The target is the YcgL domain-containing protein GLE_4931 from Xanthomonadaceae.

Target sequence: MQAYVYKSLRKPDTYVFLSARDDFARLPEPVLQQLGSLQFVLEVELSPERKLARADAATVRENLVARGFHIQFPPVPGAPVAEAAQPDA

Starting minibinder sequence: MLKITLKEFKKAYREFAKKNNLTVTITSDDDGKTWTVALQNKKGGFAPADFRFDGNIVRFVKFGEVDADPELILNIKKEYKKLKKKYPAQ

Structure prediction before any mutation:
Amino acid sequence: MQAYVYKSLRKPDTYVFLSARDDFARLPEPVLQQLGSLQFVLEVELSPERKLARADAATVRENLVARGFHIQFPPVPGAPVAEAAQPDA
Amino acid sequence: MLKITLKEFKKAYREFAKKNNLTVTITSDDDGKTWTVALQNKKGGFAPADFRFDGNIVRFVKFGEVDADPELILNIKKEYKKLKKKYPAQ
């Protein structure tokens, strides 16, 4: 199954998966207000064989089938990333 | 930081992705100043990274935390480091 990944411009490191491109109407209005503008990132395939590095792919697929969206919040707010992830200053 | 046009920046990541059998998706925010490069491999792993454009000056902002594939993070870093050597902004 295909999923369309968006990132929140208001909430850091918060991502939304949709079952249909730009189908934001599936998100509850309070969630839309909290997330603000969403930038499209990429289309991914969530095949039965696929393993995600952090999330359970089966859970993401189940949420997409059941309600058309899945929201992934950051694991640790403000956590440092790999050395090359530091902003150029 | 890089001194590179948006056109050359996109070309570099598209060529890198093709050479490494990856899919790349490059998208922007509404004002065209923040650009996201997302690599995807054939296993369905992916990693996004944000870059800020101010004219032809490009800086790396951060990697996305959305279930990013560590190998693809390294690939984005590898190409960025190559571009820093080729297109230095000082």

All structures and effects described here are computed predictions, unconfirmed by experiment.

## Trial 1

What happens when the starting binder, the first reference, takes the mutations Thr27 to Ile and Phe46 to Ile?

The pair is predicted to be very harmful, leaving no reliably placed complex, and is dropped. Binder Thr27 hydrogen-bonds to the backbone of target Phe40, which an isoleucine side chain cannot do. Binder Phe46 rests against target Phe17, Leu42, Val44 and Arg50, a largely hydrophobic patch that a smaller, branched residue may fill poorly. Either loss could be responsible.

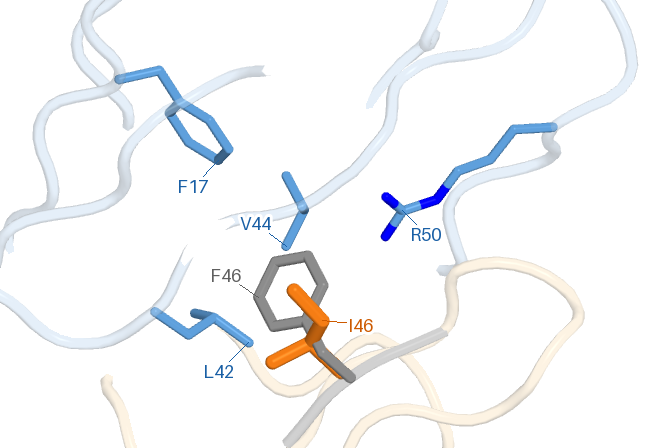
Phe46 to Ile, overlaid on the reference pose, with the old side chain gray, the new one orange and target Phe17, Leu42, Val44 and Arg50 blue. These views use one predicted model apiece and draw its polar contacts as dashes; only those that persist from model to model count as bonds in the text.

## Trial 2

How does the binder fare with Arg59 to Asp and Lys62 to Tyr, both in its fourth strand?

These mutations are predicted to be very harmful, and the reference stands. With no dependable pose, only the old contacts offer clues. Tyrosine cannot keep the salt bridge from binder Lys62 to target Asp13, and Asp59 puts a negative charge where arginine grazes target Asp88. Both plausibly worsen the charge match.

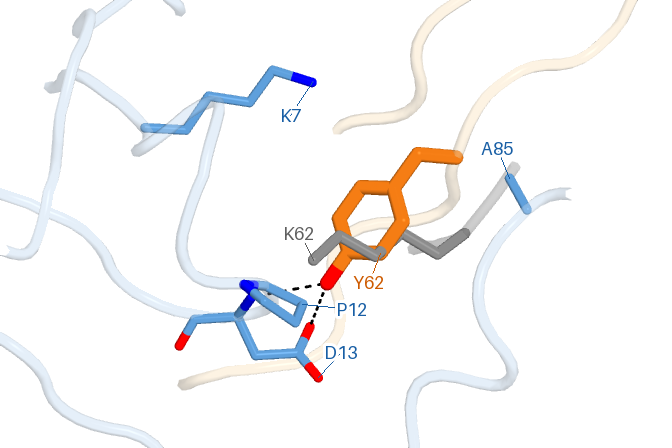
Lys62 to Tyr, with target Lys7, Pro12, Asp13 and Ala85.

## Trial 3

What follows from Phe46 to Tyr in the binder's third strand, together with Asp67 to Asn in a loop?

The combination is predicted to be very harmful and is discarded, as the binder no longer docks convincingly. Tyrosine brings a hydroxyl to the hydrophobic patch. Asparagine removes the charge from a residue that hydrogen-bonds to the backbone of target Ala53, Arg54 and Ala55. This trial cannot separate the two effects.

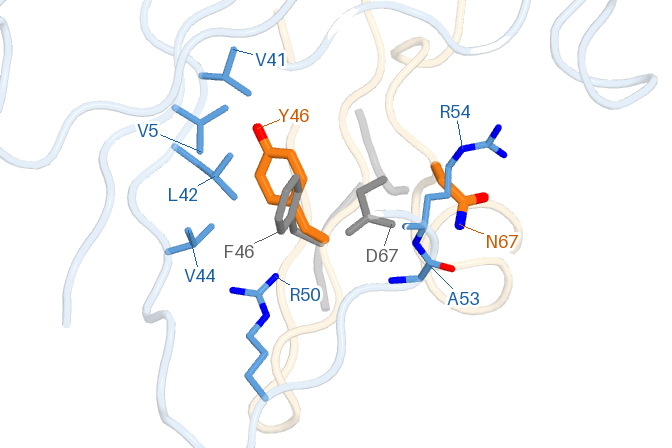
Phe46 to Tyr and Asp67 to Asn, overlaid on the reference pose, with target Leu42, Val44, Arg50, Ala53 and Arg54.

## Trial 4

What do the binder loop mutations Asp31 to Thr and Glu65 to Gln do?

They are predicted to be helpful, and the variant becomes the reference. Binder position 31 has no steady target contact before or after. Binder Glu65 lies against target Asp13, putting two negative charges together, whereas Gln65 keeps the packing and hydrogen-bonds to that aspartate through its own backbone. Relief of repulsion is the likely explanation, although Thr31 may contribute.

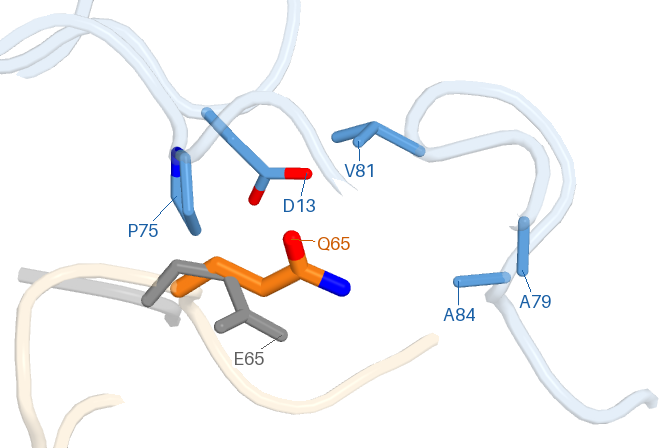
Glu65 to Gln, with target Asp13, Pro75, Ala79, Val81 and Ala84.

## Trial 5

What if the binder gives up two acidic residues, through Asp30 to Leu and Asp50 to Thr?

This is predicted to be very harmful, yields no trustworthy pose and is not kept. Binder Asp30, in a loop, only brushes target Leu9 and Ser37, but Asp50, in the binder's third strand, forms a salt bridge with target Lys7. Losing that pairing is the more obvious suspect.

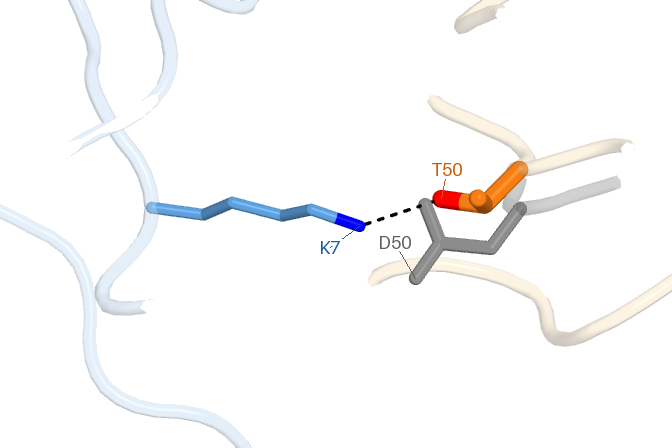
Asp50 to Thr, with target Lys7.

## Trial 6

How does Asp30 to Leu behave alongside Ala38 to Glu in the binder's second strand?

This pair too is predicted to be very harmful, with no reliable docking, so the reference remains. Binder Ala38 sits against target Leu42, where glutamate would add bulk and charge to a hydrophobic contact. However, Leu30 is shared with the previous trial and could contribute to both results.

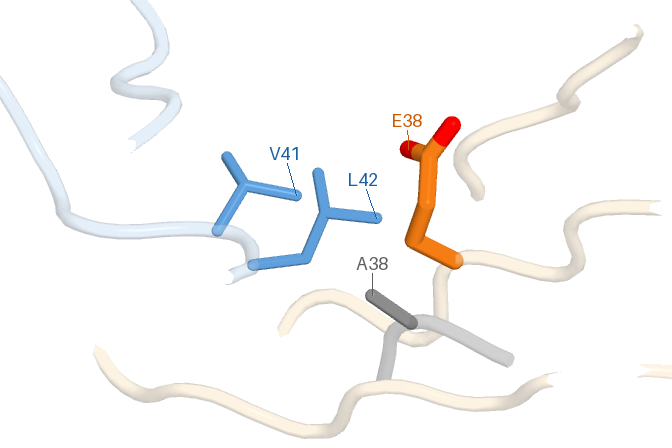
Ala38 to Glu, with target Val41 and Leu42.

## Trial 7

What is the effect of Thr25 to Phe and Phe60 to Glu, in the binder's first and fourth strands?

The change is predicted to be very harmful and is rejected, with the binder's placement left uncertain. Binder Thr25 touches target Leu42, where a large ring may not fit. Binder Phe60 lies against target Asp88, which might repel a glutamate. Neither explanation is tested alone.

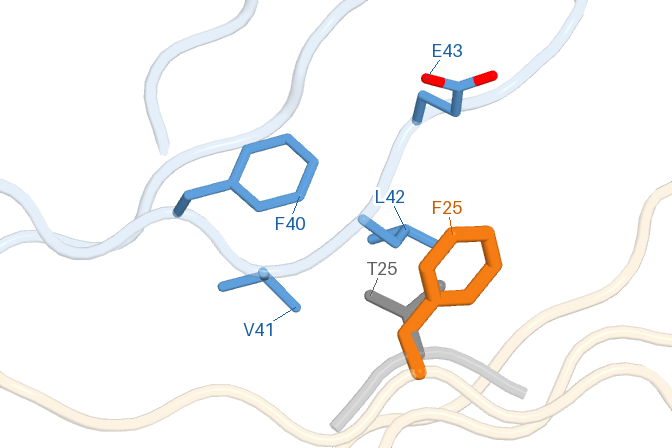
Thr25 to Phe, with target Phe40, Val41, Leu42 and Glu43.

## Trial 8

What comes of Lys42 to Trp and Lys62 to Val in the binder?

Together they are predicted to be harmful, and neither is retained. Binder loop position 42 makes no consistent target contact as either residue. Val62 gives up the salt bridge to target Asp13 and gains nothing in exchange, making it the likelier cause.

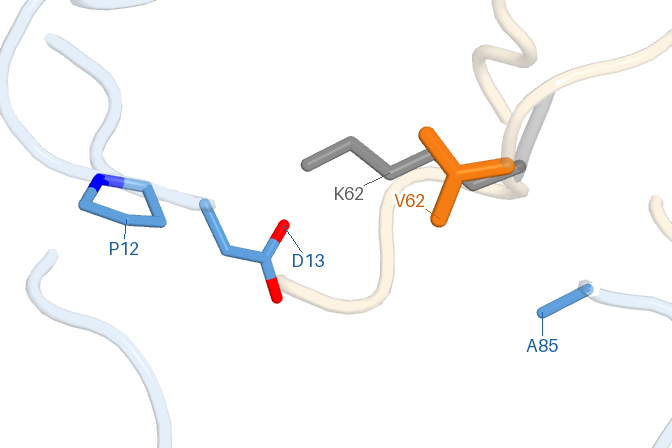
Lys62 to Val, with target Pro12, Asp13 and Ala85.

## Trial 9

How does the binder respond to two conservative mutations, Thr27 to Ser and Lys62 to Arg?

They are predicted to be harmful, so the reference is unchanged. Ser27 still hydrogen-bonds to target Gln39 and the backbone of target Phe40, but loses the packing on Phe40 and the bond from its own backbone to Gln39. Arg62 remains positive yet fails to hold target Asp13. Binder Asp67 also stops packing against target Arg54. Side-chain shape appears to matter even when the hydroxyl or charge is preserved.

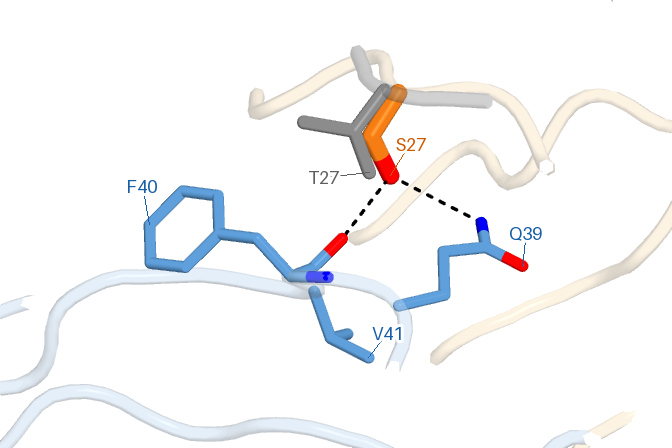
Thr27 to Ser, with target Gln39, Phe40 and Val41.

## Trial 10

What does Glu79 to Gln, in the binder's second helix, do by itself?

It is predicted to be harmless, leaving the design about level with the reference, and is not carried forward. Neither side chain steadily touches the target, which fits the neutral result. Binder Phe63 picks up a contact with target Ala85, without evident benefit.

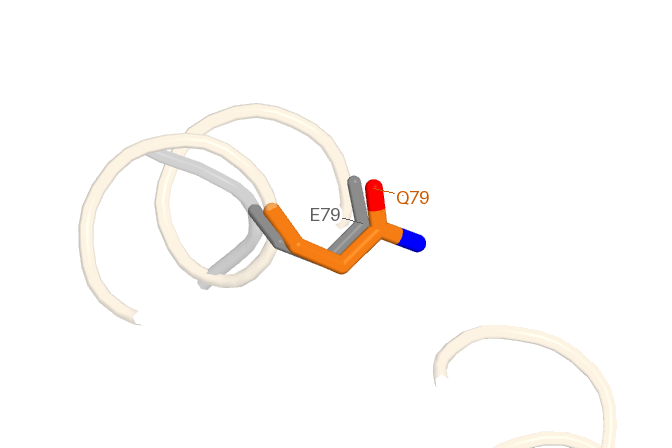
Glu79 to Gln, with no target residue near enough to draw.

## Trial 11

What results from Ile57 to Leu in the binder's fourth strand and Ala68 to Pro in a loop?

The pair is predicted to be helpful, and both mutations enter the reference. The contacts do not readily explain why. Neither new residue steadily touches the target, and Ala68 only grazes target Arg54, although binder Asp30 now settles against target Leu9. Proline might stiffen the loop in a useful shape, but its effect cannot be separated from that of Leu57.

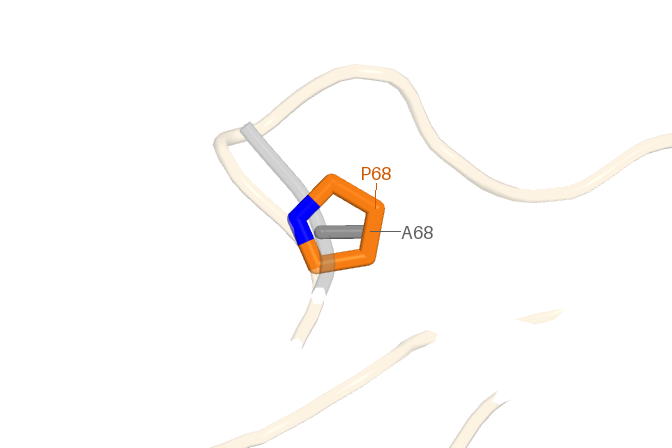
Ala68 to Pro, with no target residue near enough to draw.

## Trial 12

What happens when the binder takes Asp67 to Asn alone?

This mutation is predicted to be helpful and gives a new reference. By this stage, binder Asp67 rests against target Arg54 but also lies near the like charge of target Asp56. Asn67 is neutral and similar in size, and its backbone hydrogen-bonds to that arginine. As in trial 4, the gain probably comes from easing repulsion. It also shifts suspicion in trial 3 toward Tyr46, though the surrounding design has since changed.

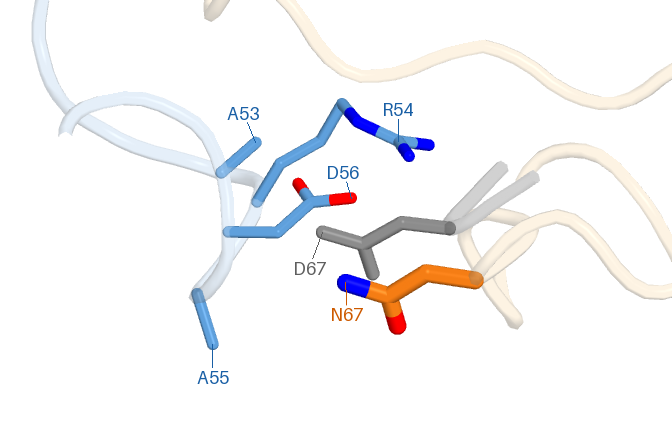
Asp67 to Asn, with target Ala53, Arg54, Ala55 and Asp56.

## Trial 13

What is the effect of Pro68 to Asp, next door in the same binder loop?

It is predicted to be very harmful, so proline stays. Where Pro68 has no steady contact, Asp68 forms a salt bridge with target Arg54, and binder Pro48 and Val66 also gain contacts. However, binder Phe46 loses its packing on target Phe17 and Arg54, and binder Gln65 loses its hydrogen bond to target Asp13. The loop seems to rearrange at a cost greater than the salt bridge is worth, consistent with a shaping role for proline.

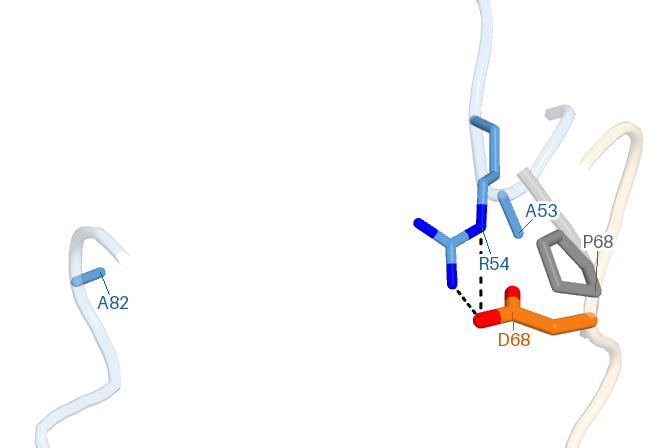
Pro68 to Asp, with target Ala53, Arg54 and Ala82.

## Trial 14

How does the binder fare with Phe46 to Tyr and Asn67 to Asp?

The two are predicted to be very harmful and are set aside. Tyr46 keeps target Leu42 and Val44 and reaches target Arg50, but leaves target Phe17 and Arg54. Asp67 touches target Ala53 and hydrogen-bonds to the backbone of target Arg54, while binder Val66 loses its bond to that arginine. Reversing trial 12 presumably explains part of the drop, and its large size suggests that the tyrosine hydroxyl also suits this patch poorly.

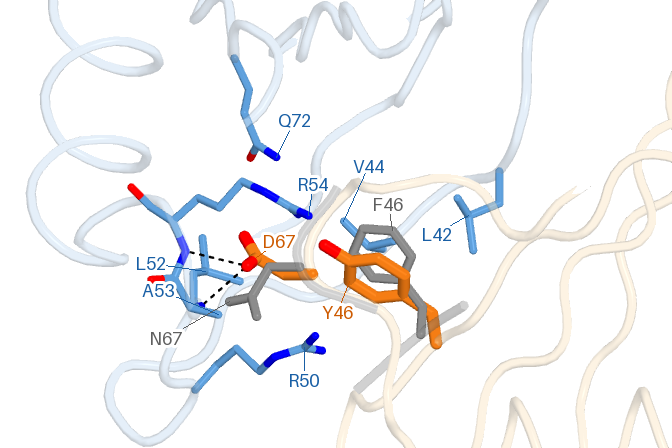
Phe46 to Tyr and Asn67 to Asp, with target Leu42, Val44, Arg50, Ala53 and Arg54.

## Trial 15

What do two new aromatic residues in the binder's strands, Gly45 to Tyr and Lys62 to Trp, bring?

They are predicted to be very harmful, and the reference holds. Gly45 only skims target Ala53 and Arg54, whereas Tyr45 leans on target Lys51. Trp62 trades the salt bridge with target Asp13 for packing on target Val81 and Ala85. Binder Gln40 also loses its hydrogen bond to the backbone of target Glu43. The new packing apparently cannot make up for what it displaces.

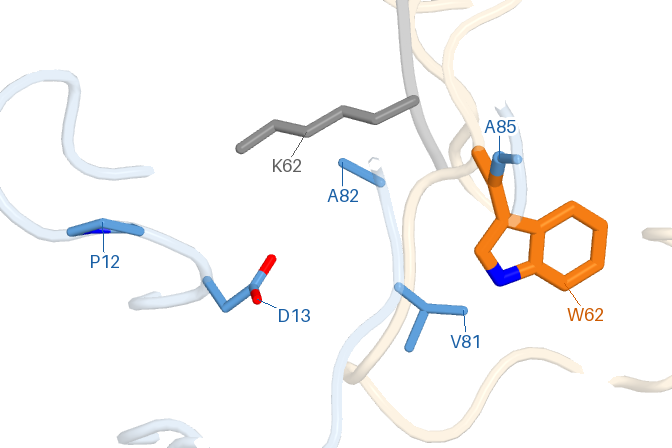
Lys62 to Trp, with target Pro12, Asp13, Val81, Ala82 and Ala85.

## Trial 16

What follows from Phe60 to Met and Asn67 to Ile in the binder?

This pairing is predicted to be very harmful and is dropped. Phe60 lies along target Gln86 and Pro87 and shares a backbone hydrogen bond with target Asp88, whereas Met60 scarcely reaches Gln86. Ile67 touches target Gln72 instead of bonding to target Arg54, and binder Phe46 loses that arginine too. A looser hold on the target's tail, a shifted binder loop or both could account for the result.

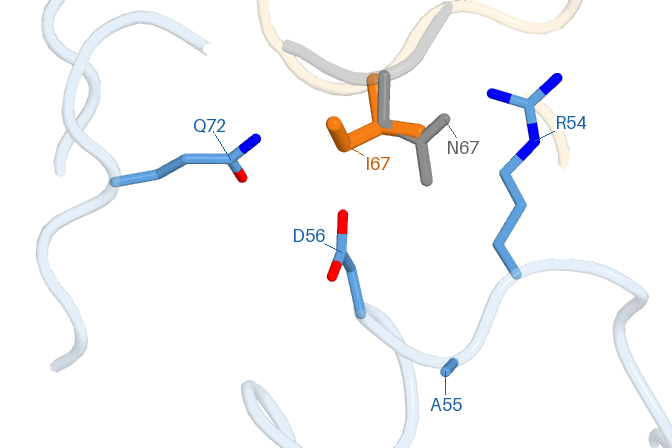
Asn67 to Ile, with target Arg54, Ala55, Asp56 and Gln72.

## Trial 17

What comes of Pro48 to Tyr and Phe60 to Leu, in the binder's third and fourth strands?

Taken together, they are predicted to be very harmful, and neither is kept. Pro48 makes only glancing contact, while Tyr48 packs against target Lys7, Tyr15 and Val41 and hydrogen-bonds to Tyr15. Yet Leu60 largely lets go of the target's tail, and binder Phe46 loses target Phe17 and Arg54. These losses probably outweigh the gains, and the value of Tyr48 alone is unknown.

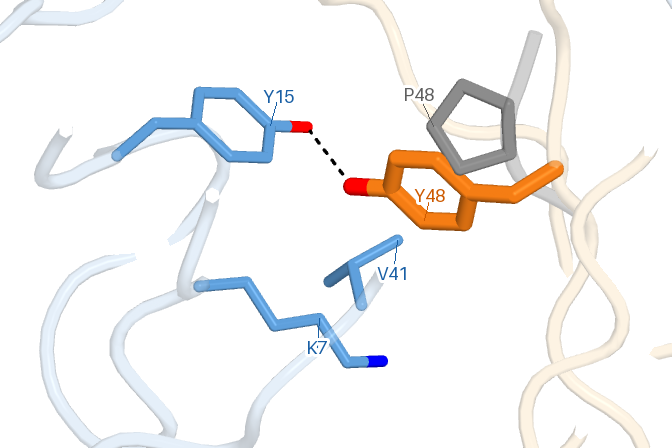
Pro48 to Tyr, with target Lys7, Tyr15 and Val41.

## Trial 18

How does the binder respond to Gly44 to Glu and Lys62 to Asn?

The mutations are predicted to be very harmful, producing no credible pose, and the reference stays. Gly44, in the binder's third strand, passes close to target Arg50, Ala53 and Arg54. Glutamate might complement those arginines, but glycine's small size or flexibility may be needed. Asn62 also cannot form the salt bridge to target Asp13, so the cause is unresolved.

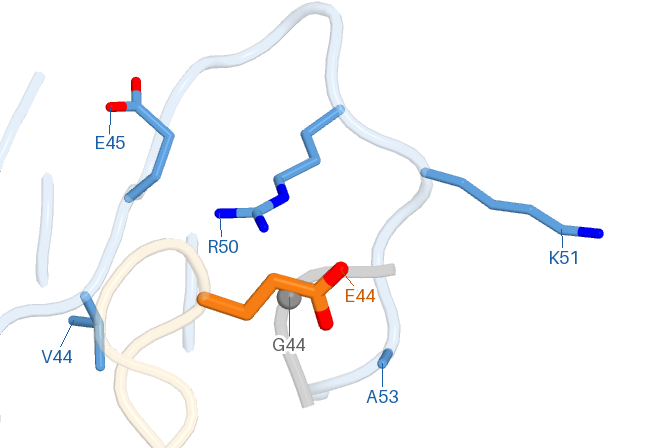
Gly44 to Glu, overlaid on the reference pose, with target Val44, Glu45, Arg50, Lys51 and Ala53.

## Trial 19

What happens with Thr36 to Leu in the binder's second strand and Tyr80 to Arg in its second helix?

The combination is predicted to be very harmful and is rejected, again without a reliable complex. Leucine lacks the hydroxyl with which Thr36 hydrogen-bonds to target Lys7 and Gln39. Tyr80 packs against and hydrogen-bonds to target Asp88. Arginine could in principle pair with that aspartate, which makes Leu36 the stronger suspect, though it is not isolated.

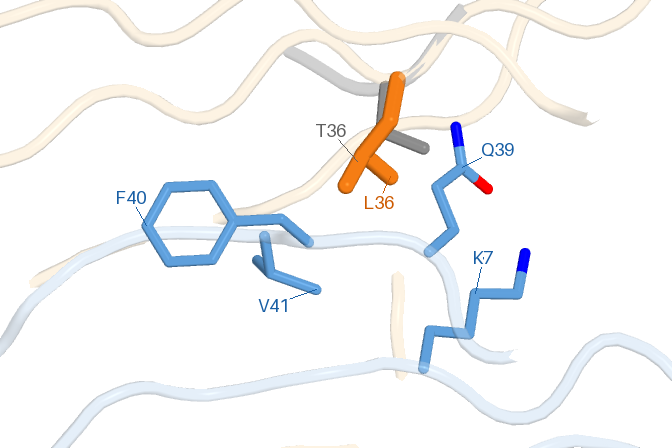
Thr36 to Leu, with target Lys7, Gln39, Phe40 and Val41.

## What the target wants

The best design overall is the reference from trial 12, predicted to be far better than the start. It carries Asp31 to Thr, Ile57 to Leu, Glu65 to Gln, Asp67 to Asn and Ala68 to Pro.

Final sequence: MLKITLKEFKKAYREFAKKNNLTVTITSDDTGKTWTVALQNKKGGFAPADFRFDGNLVRFVKFGQVNPDPELILNIKKEYKKLKKKYPAQ

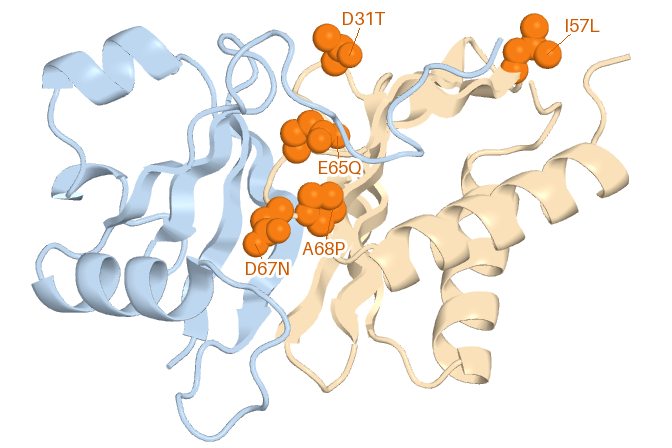
The final complex, with the target pale blue, the binder pale orange and side chains that differ from the start as orange spheres.

The predictions favor a hydrophobic center, with binder Phe46 on target Phe17, Leu42 and Val44, binder Val66 on target Tyr15 and Phe17, and the binder's compact Thr25 and Ala38 against target Leu42. Around it they favor threonines at binder positions 27 and 36, hydrogen-bonding around target Gln39, and salt bridges from binder Asp50 to target Lys7 and from binder Lys62 to target Asp13. The binder's aromatic Phe60 and Tyr80 hold the target's tail near Asp88. Support for these positions comes from modelled contacts and paired mutations, so their individual weights are uncertain.

In the binder's loop at positions 65 to 68, the predictions favor neutral amides near target Asp13 and Asp56, followed by proline. They argue against acidic residues at binder positions 65, 67 and 68, against replacing binder Phe46, Phe60 or Lys62 even with similar residues, and against new contacts that come at the expense of the central packing.